Researcher: Which surface of this YciI family protein from Acidobacteriaceae does the minibinder cover?
The target: MSSSSPKRPDVPRNLKPYFLCLLKKGPRWNITEGNEDLMPKYLAWLRSETEARRILFAGPVTDRGDIIGIAVLAADTADEASAIADANPGIESGHFLAELHPCFLPALDGVKVEY
The starting binder, 94 residues long: MKYAELKPFKYGDILIKPSAEENDEEIIFIFDIKLNFNGEEKYARVLFILTKDGDFSFIVESDDEEVKEYIFQFVLENYFKFQMRIDKLEKLLQ

Modeller: It covers a largely hydrophobic patch formed by target L23, W29, M39, Y42, P60, I68 and F96, bordered by charged target residues such as K25 and R64. The binder lays a helix across it, with F80 in the middle and D87 and E90 forming salt bridges at the edge. All structures and binding outcomes here are computer predictions, with nothing measured.

Researcher: What does R85M do to target engagement?

Modeller: Probably much stronger engagement, making this variant the current lead. R85 rests against target T32, while methionine only grazes it. Nearby, binder K81 gains a hydrogen bond to that threonine's backbone and M84 reaches target F96, though some other contacts lapse. Shedding a charge may help the helix settle, but the contacts hardly explain so large a gain.

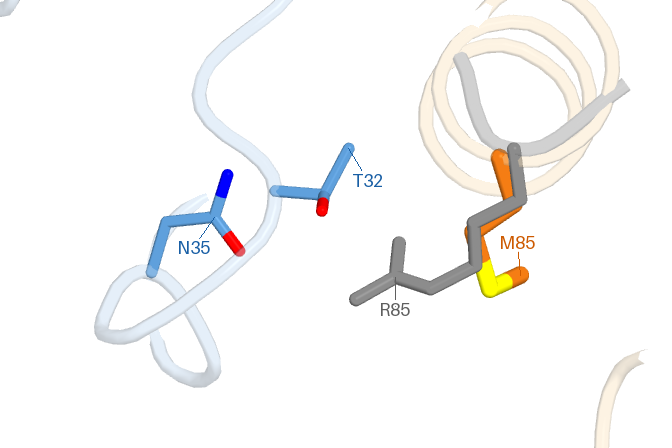
R85M near target T32 and N35, with the old side chain gray, the new one orange and target residues blue. Only one of the repeated predictions is pictured each time, with dashes for its possible hydrogen bonds; some don't hold up in repeat predictions, and the text doesn't count them.

Researcher: Give a verdict on F56A, Q83D, I86L and D87N together: tighter, looser or the same?

Modeller: Far looser, by prediction, with no reliable placement on the target. In the lead, F56 lies against target R64, Q83 meets target W29, and I86 is peripheral. D87 forms salt bridges with target K25 and R64 and a hydrogen bond to W29. Asparagine lacks the charge for those bridges, a plausible cause, though no edit is isolated.

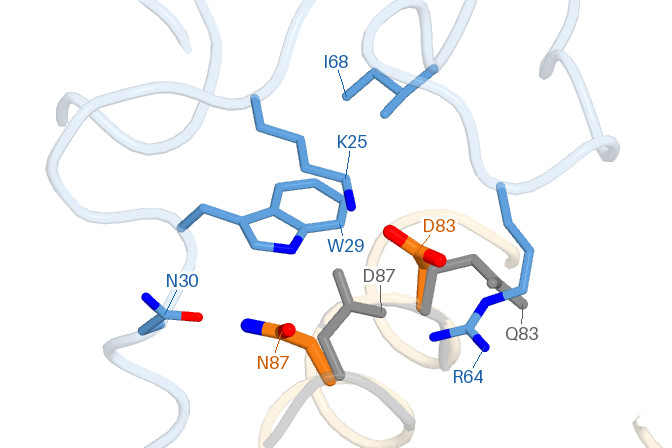
D87N and Q83D overlaid on the lead's pose, with target K25, W29 and R64.

Researcher: How do F80I and M85Y rate for affinity?

Modeller: Negative, most likely, so the lead stays. Isoleucine keeps much of the hydrophobic contact of F80 but loses target L23, P60 and G69. Y85 sits more firmly against target T32 than methionine does. The shorter reach at 80 may be the cost, but the two effects cannot be separated.

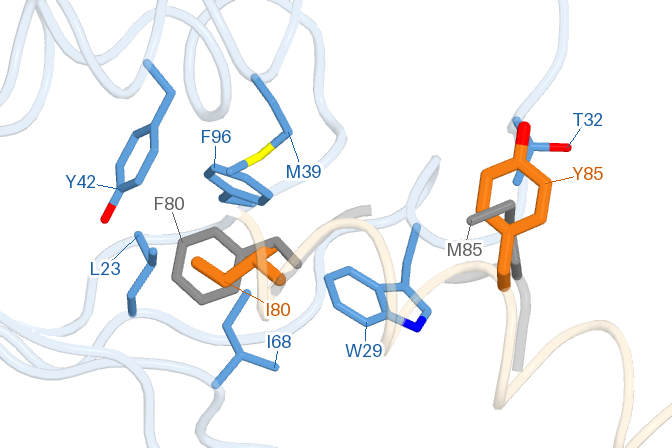
F80I and M85Y with target L23, W29, T32, M39 and F96.

Researcher: Keep or cut K7R, F56Y and K88Y?

Modeller: Cut; predicted binding worsens sharply, and no dependable complex emerges. In the lead, K7 brushes target E33, F56 meets target R64, and K88 lies along target T32. The first two edits are conservative, while the third swaps a flexible charged chain for a bulky ring. Without a pose, the cause stays open.

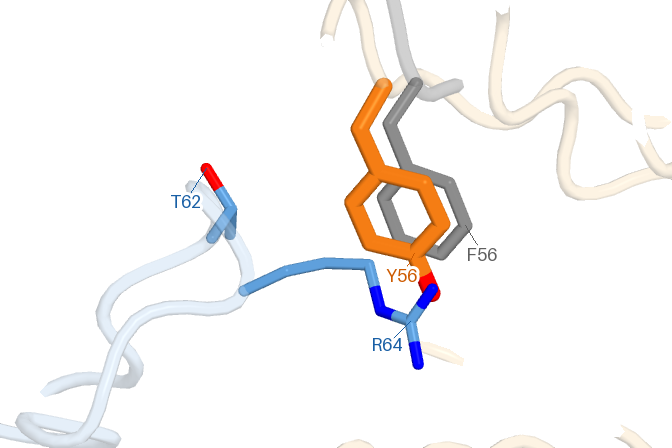
F56Y beside target T62 and R64.

Researcher: Predict the consequence of E77L, Q83L and M85Y.

Modeller: Probably stronger engagement, and all three carry into a new lead. L77 nestles against target L43, which glutamate only skims. L83 keeps the glutamine's contact with target W29 and adds I68, while Y85 rests on target T32. Matching nonpolar side chains to nonpolar target surface plausibly helps, though the credit is shared.

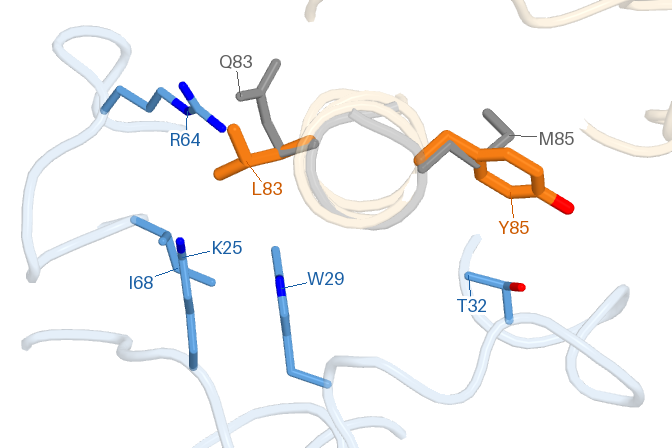
Q83L and M85Y with target W29, T32 and I68.

Researcher: Tighter or looser with K81M and L89A?

Modeller: Tighter in the prediction, so both join the lead. K81 hydrogen-bonds to target N35 and touches target M39; methionine gives up the bonds and keeps M39. Position 89 has no lasting target contact either way. An uncharged chain may suit M39 better, but an indirect effect of L89A is also possible.

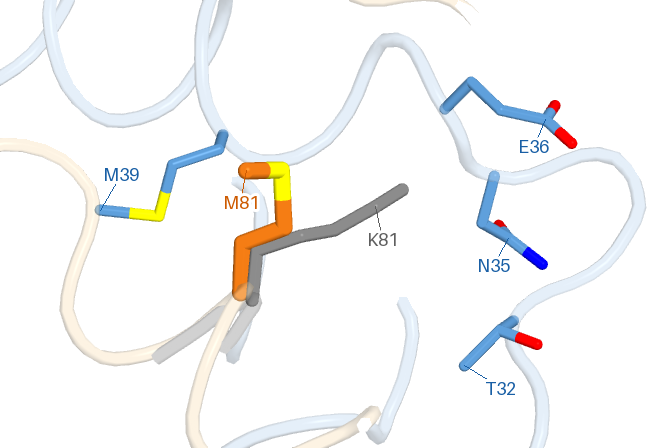
K81M near target N35 and M39.

Researcher: Rate F56L, Y79L, F80M and L83S as a set.

Modeller: Negative for affinity, most likely, and none is kept. L56 still meets target R64, but L79 loses the tyrosine's contact and backbone hydrogen bond with target T62. M80 loses target P60 and G69, and S83 retains only target W29, letting go of R64 and I68. Thinner coverage across the patch probably outweighs the new contacts of binder Y11 and L77.

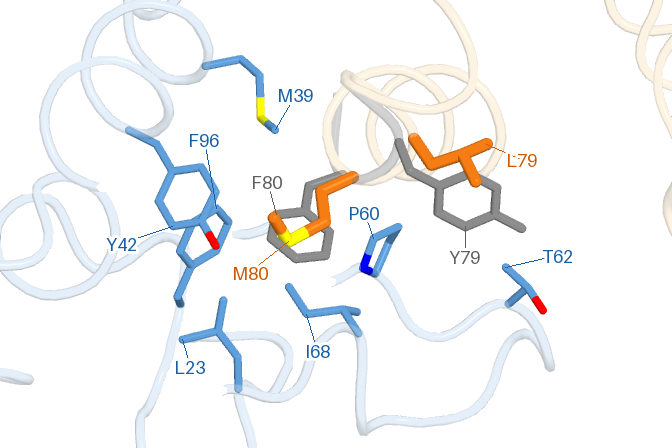
F80M and Y79L with target L23, M39, P60 and T62.

Researcher: What is your call on F29E, M84I, D87E and E90D?

Modeller: Cut; binding is expected to fall steeply, and the binder finds no trustworthy position. In the lead, M84 touches target W29, H95 and F96, while D87 and E90 both pair with target R64. The acid swaps preserve charge but alter reach, and isoleucine branches near the backbone. F29E also puts a charge into a binder strand that only grazes the target. Any of these could contribute.

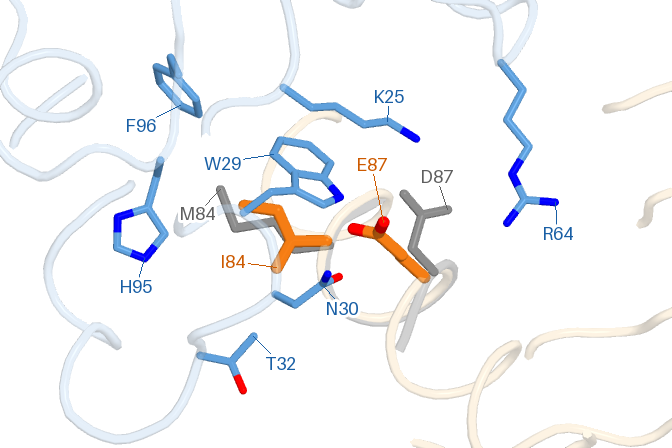
M84I and D87E overlaid on the lead's pose, with target K25, W29, R64, H95 and F96.

Researcher: How does E26K affect engagement?

Modeller: Probably no change, so the lead stands. Neither side chain holds a contact with the target from this binder strand, which likely explains why a charge reversal passes unnoticed.

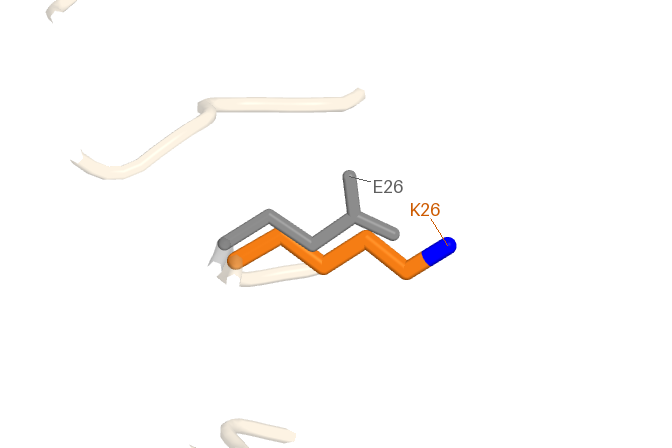
E26K, with no target residue close enough to draw.

Researcher: Your verdict on S57T, F72Y, Y79M and F80I?

Modeller: About the same predicted binding, and the lead is unchanged. Positions 57 and 72 stay off the interface. M79 keeps target P60 and T62 without the tyrosine's hydrogen bond. I80 trades target L23, P60 and G69 for W29. Elsewhere, binder Y11 reaches target M39 and L77 reaches target L43, perhaps offsetting the losses.

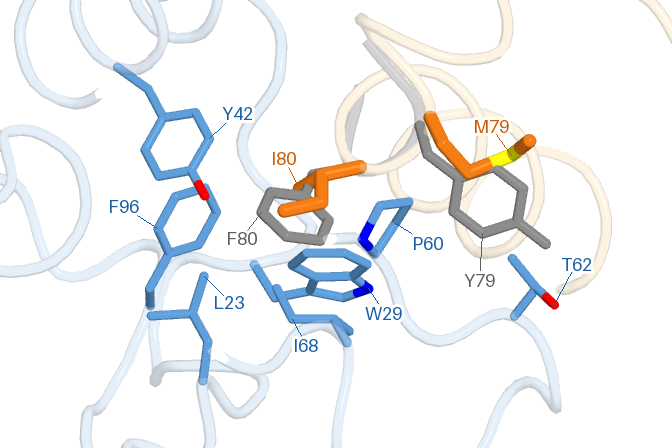
F80I and Y79M with target L23, W29, P60 and T62.

Researcher: Are Y79L, L83W and D87E positive, negative or null for affinity?

Modeller: Strongly negative, most likely, so they are dropped. L79 again loses target T62. W83 spreads onto target V61 and T62 but leaves R64. E87 keeps target K25 and W29, yet also loses its salt bridge to R64. Disengaging that arginine may matter, though the bulk of tryptophan or the loss at 79 could equally be responsible.

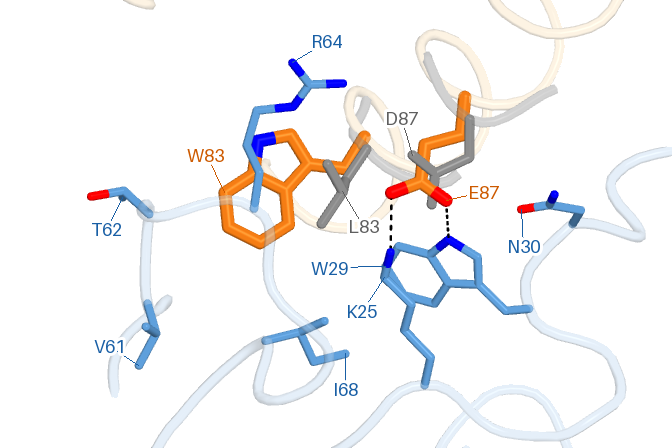
L83W and D87E with target K25, W29, V61, T62 and R64.

Researcher: Would you keep L76Y, N78L, F80V and I86E?

Modeller: No; modelled binding is far worse, with no credible docked arrangement. In the lead, L76 skims target P60, N78 lies against target M39, and I86 brushes target R64. Valine is much smaller than F80 and may leave the central patch underfilled, but the other edits cloud that reading.

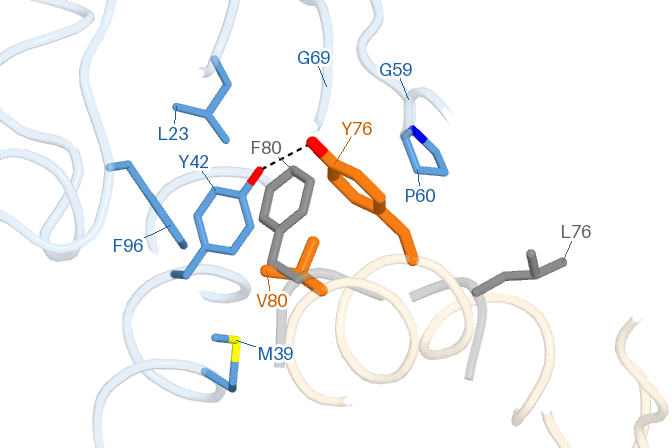
F80V and L76Y with target L23, M39, Y42, P60 and F96.

Researcher: Predict the effect of F80I alone.

Modeller: Probably much weaker engagement, so the lead keeps F80. Isoleucine gains target W29 but gives up L23, P60 and G69, and binder M84 slips off target F96. With the neighbouring side chains as they are, the ring seems to fill space that isoleucine cannot. The same edit alongside S57T, F72Y and Y79M is roughly neutral, so context matters.

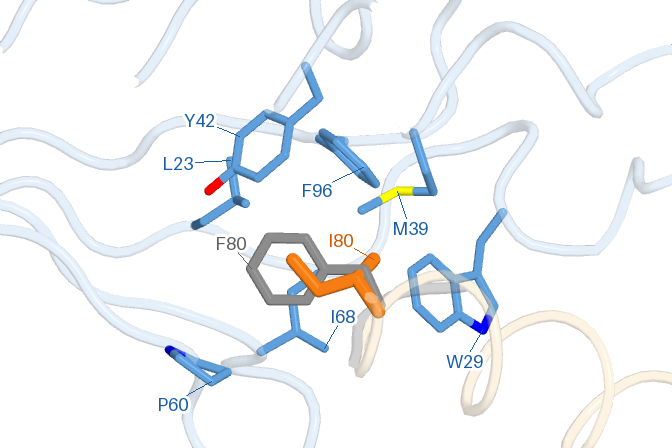
F80I among target L23, W29, M39, Y42, P60, I68 and F96.

Researcher: Tighter, looser or the same with D87F?

Modeller: Predicted to be much looser, with no convincing bound pose, and it is discarded. Phenylalanine can neither pair with target K25 and R64 nor accept a hydrogen bond from target W29. As a lone edit, this suggests the site needs a small acidic group, even with a tryptophan next door.

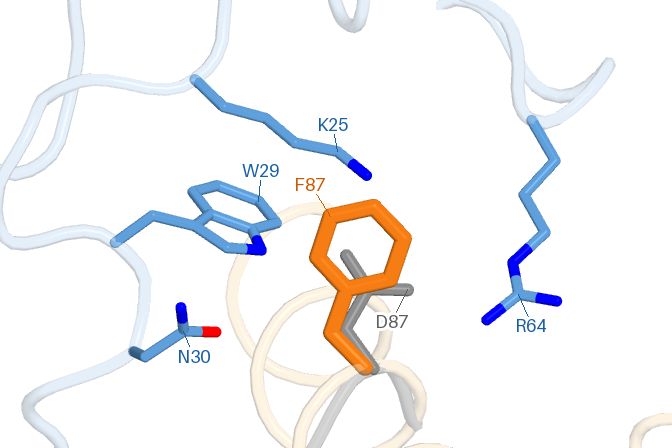
D87F overlaid on the lead's pose, with target K25, W29, N30 and R64.

Researcher: How do you rate L76K?

Modeller: Strongly negative for affinity, most likely; the complex cannot be placed with confidence and the lead stays. L76 only grazes target P60, so its target contacts do not explain the drop.

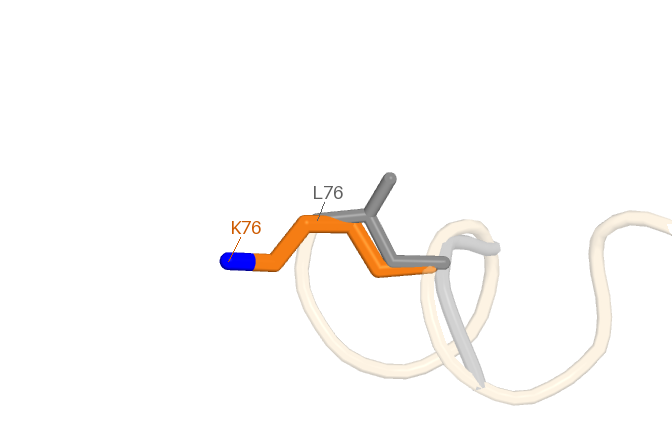
L76K overlaid on the lead's pose, with no target residue near enough to draw.

Researcher: Give me a call on L76K, Y79W, F80I and K91L.

Modeller: Keep; predicted binding improves, and this variant becomes the current lead. K76 just skims target P60. W79 covers target P60 and T62 without the tyrosine's hydrogen bond, and I80 meets target W29, M39, I68 and F96. L91 settles against target N30, which lysine only brushes. Binder Y11, L77 and M84 also pick up target M39, L43 and L38, respectively.

L76K and F80I are each predicted to hurt badly alone, so these effects do not simply add. The larger ring at 79 may compensate for the smaller residue at 80, but no variant isolates that pairing.

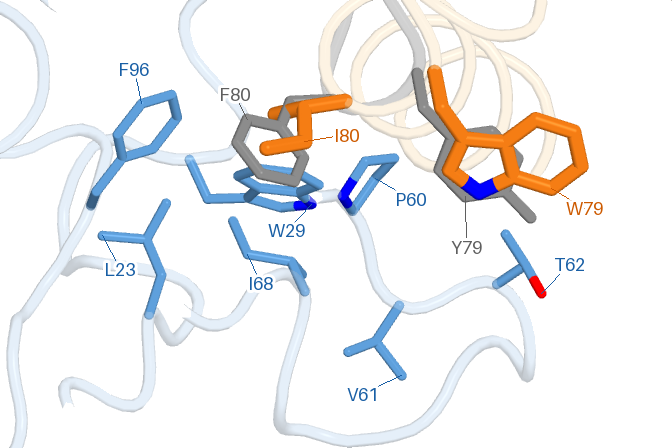
F80I and Y79W with target W29, P60, T62, I68 and F96.

Researcher: What follows for engagement from I86V?

Modeller: Probably no change, and the lead keeps I86. Both side chains only graze target R64, so trimming a methyl group seems to matter little, although binder L83 loses target I68.

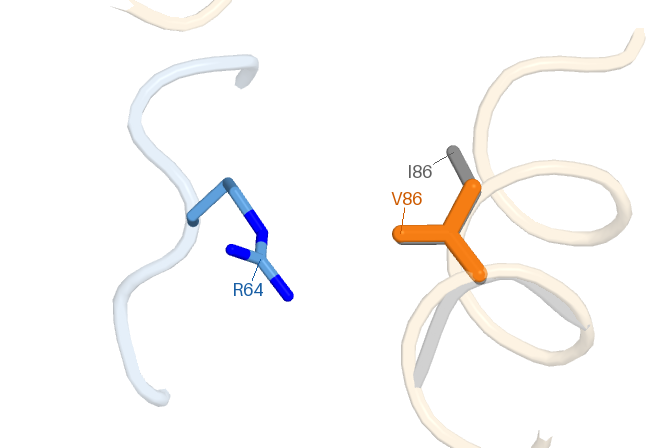
I86V beside target R64.

Researcher: And your verdict on L83R?

Modeller: About the same, by prediction, so L83 stays. Arginine keeps target W29 and R64 and hydrogen-bonds to the backbone of target D63 and R64. However, it loses target I68 and brings positive charge near target K25, while binder D87 loses its bridge to R64. The gains and losses appear to cancel.

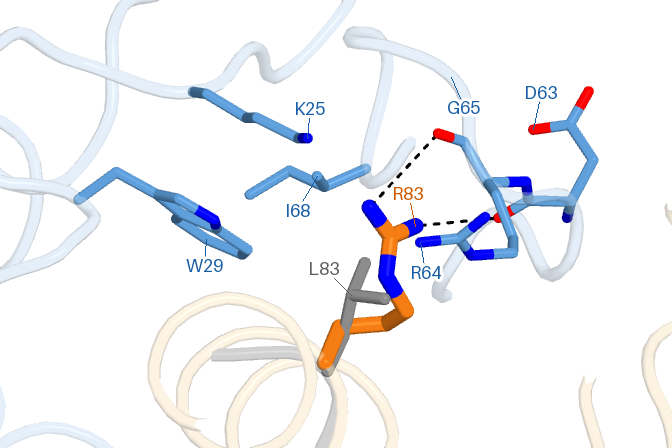
L83R with target K25, W29, D63, R64 and I68.

Researcher: Which design comes out best overall?

Modeller: The current lead, predicted to bind far better than the start, with a confidently modelled interface. It carries L76K, E77L, Y79W, F80I, K81M, Q83L, R85Y, L89A and K91L.
Its sequence: MKYAELKPFKYGDILIKPSAEENDEEIIFIFDIKLNFNGEEKYARVLFILTKDGDFSFIVESDDEEVKEYIFQFVKLNWIMFLMYIDKAELLLQ

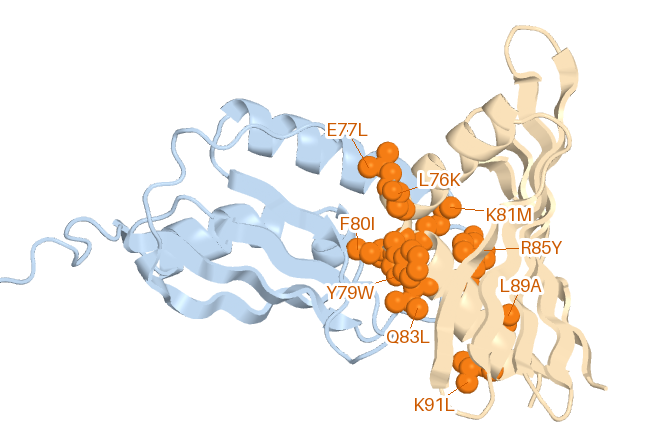
The final complex, with the target pale blue, the binder pale orange and side chains that differ from the start as orange spheres.

Researcher: What does this target want from a binder?

Modeller: The predictions favor a helix with a broad nonpolar face. Binder positions 79, 80, 83 and 84 cover target P60, W29, M39, I68 and F96, flanked by L77 against target L43, M81 against M39 and L91 against N30. Positions 79 and 80 are best chosen together: tyrosine with phenylalanine, or tryptophan with isoleucine in the final background. At 85, near target T32, uncharged residues are favored over arginine.

At the charged edge, the predictions favor aspartate at 87, facing target K25, R64 and W29; every variant replacing it fares far worse, though only D87F is isolated. E90 and F56 also meet target R64 in the best design. Avoid a bulky hydrophobe at 87, shrinking several central side chains at once, and introducing L76K or F80I without supporting edits.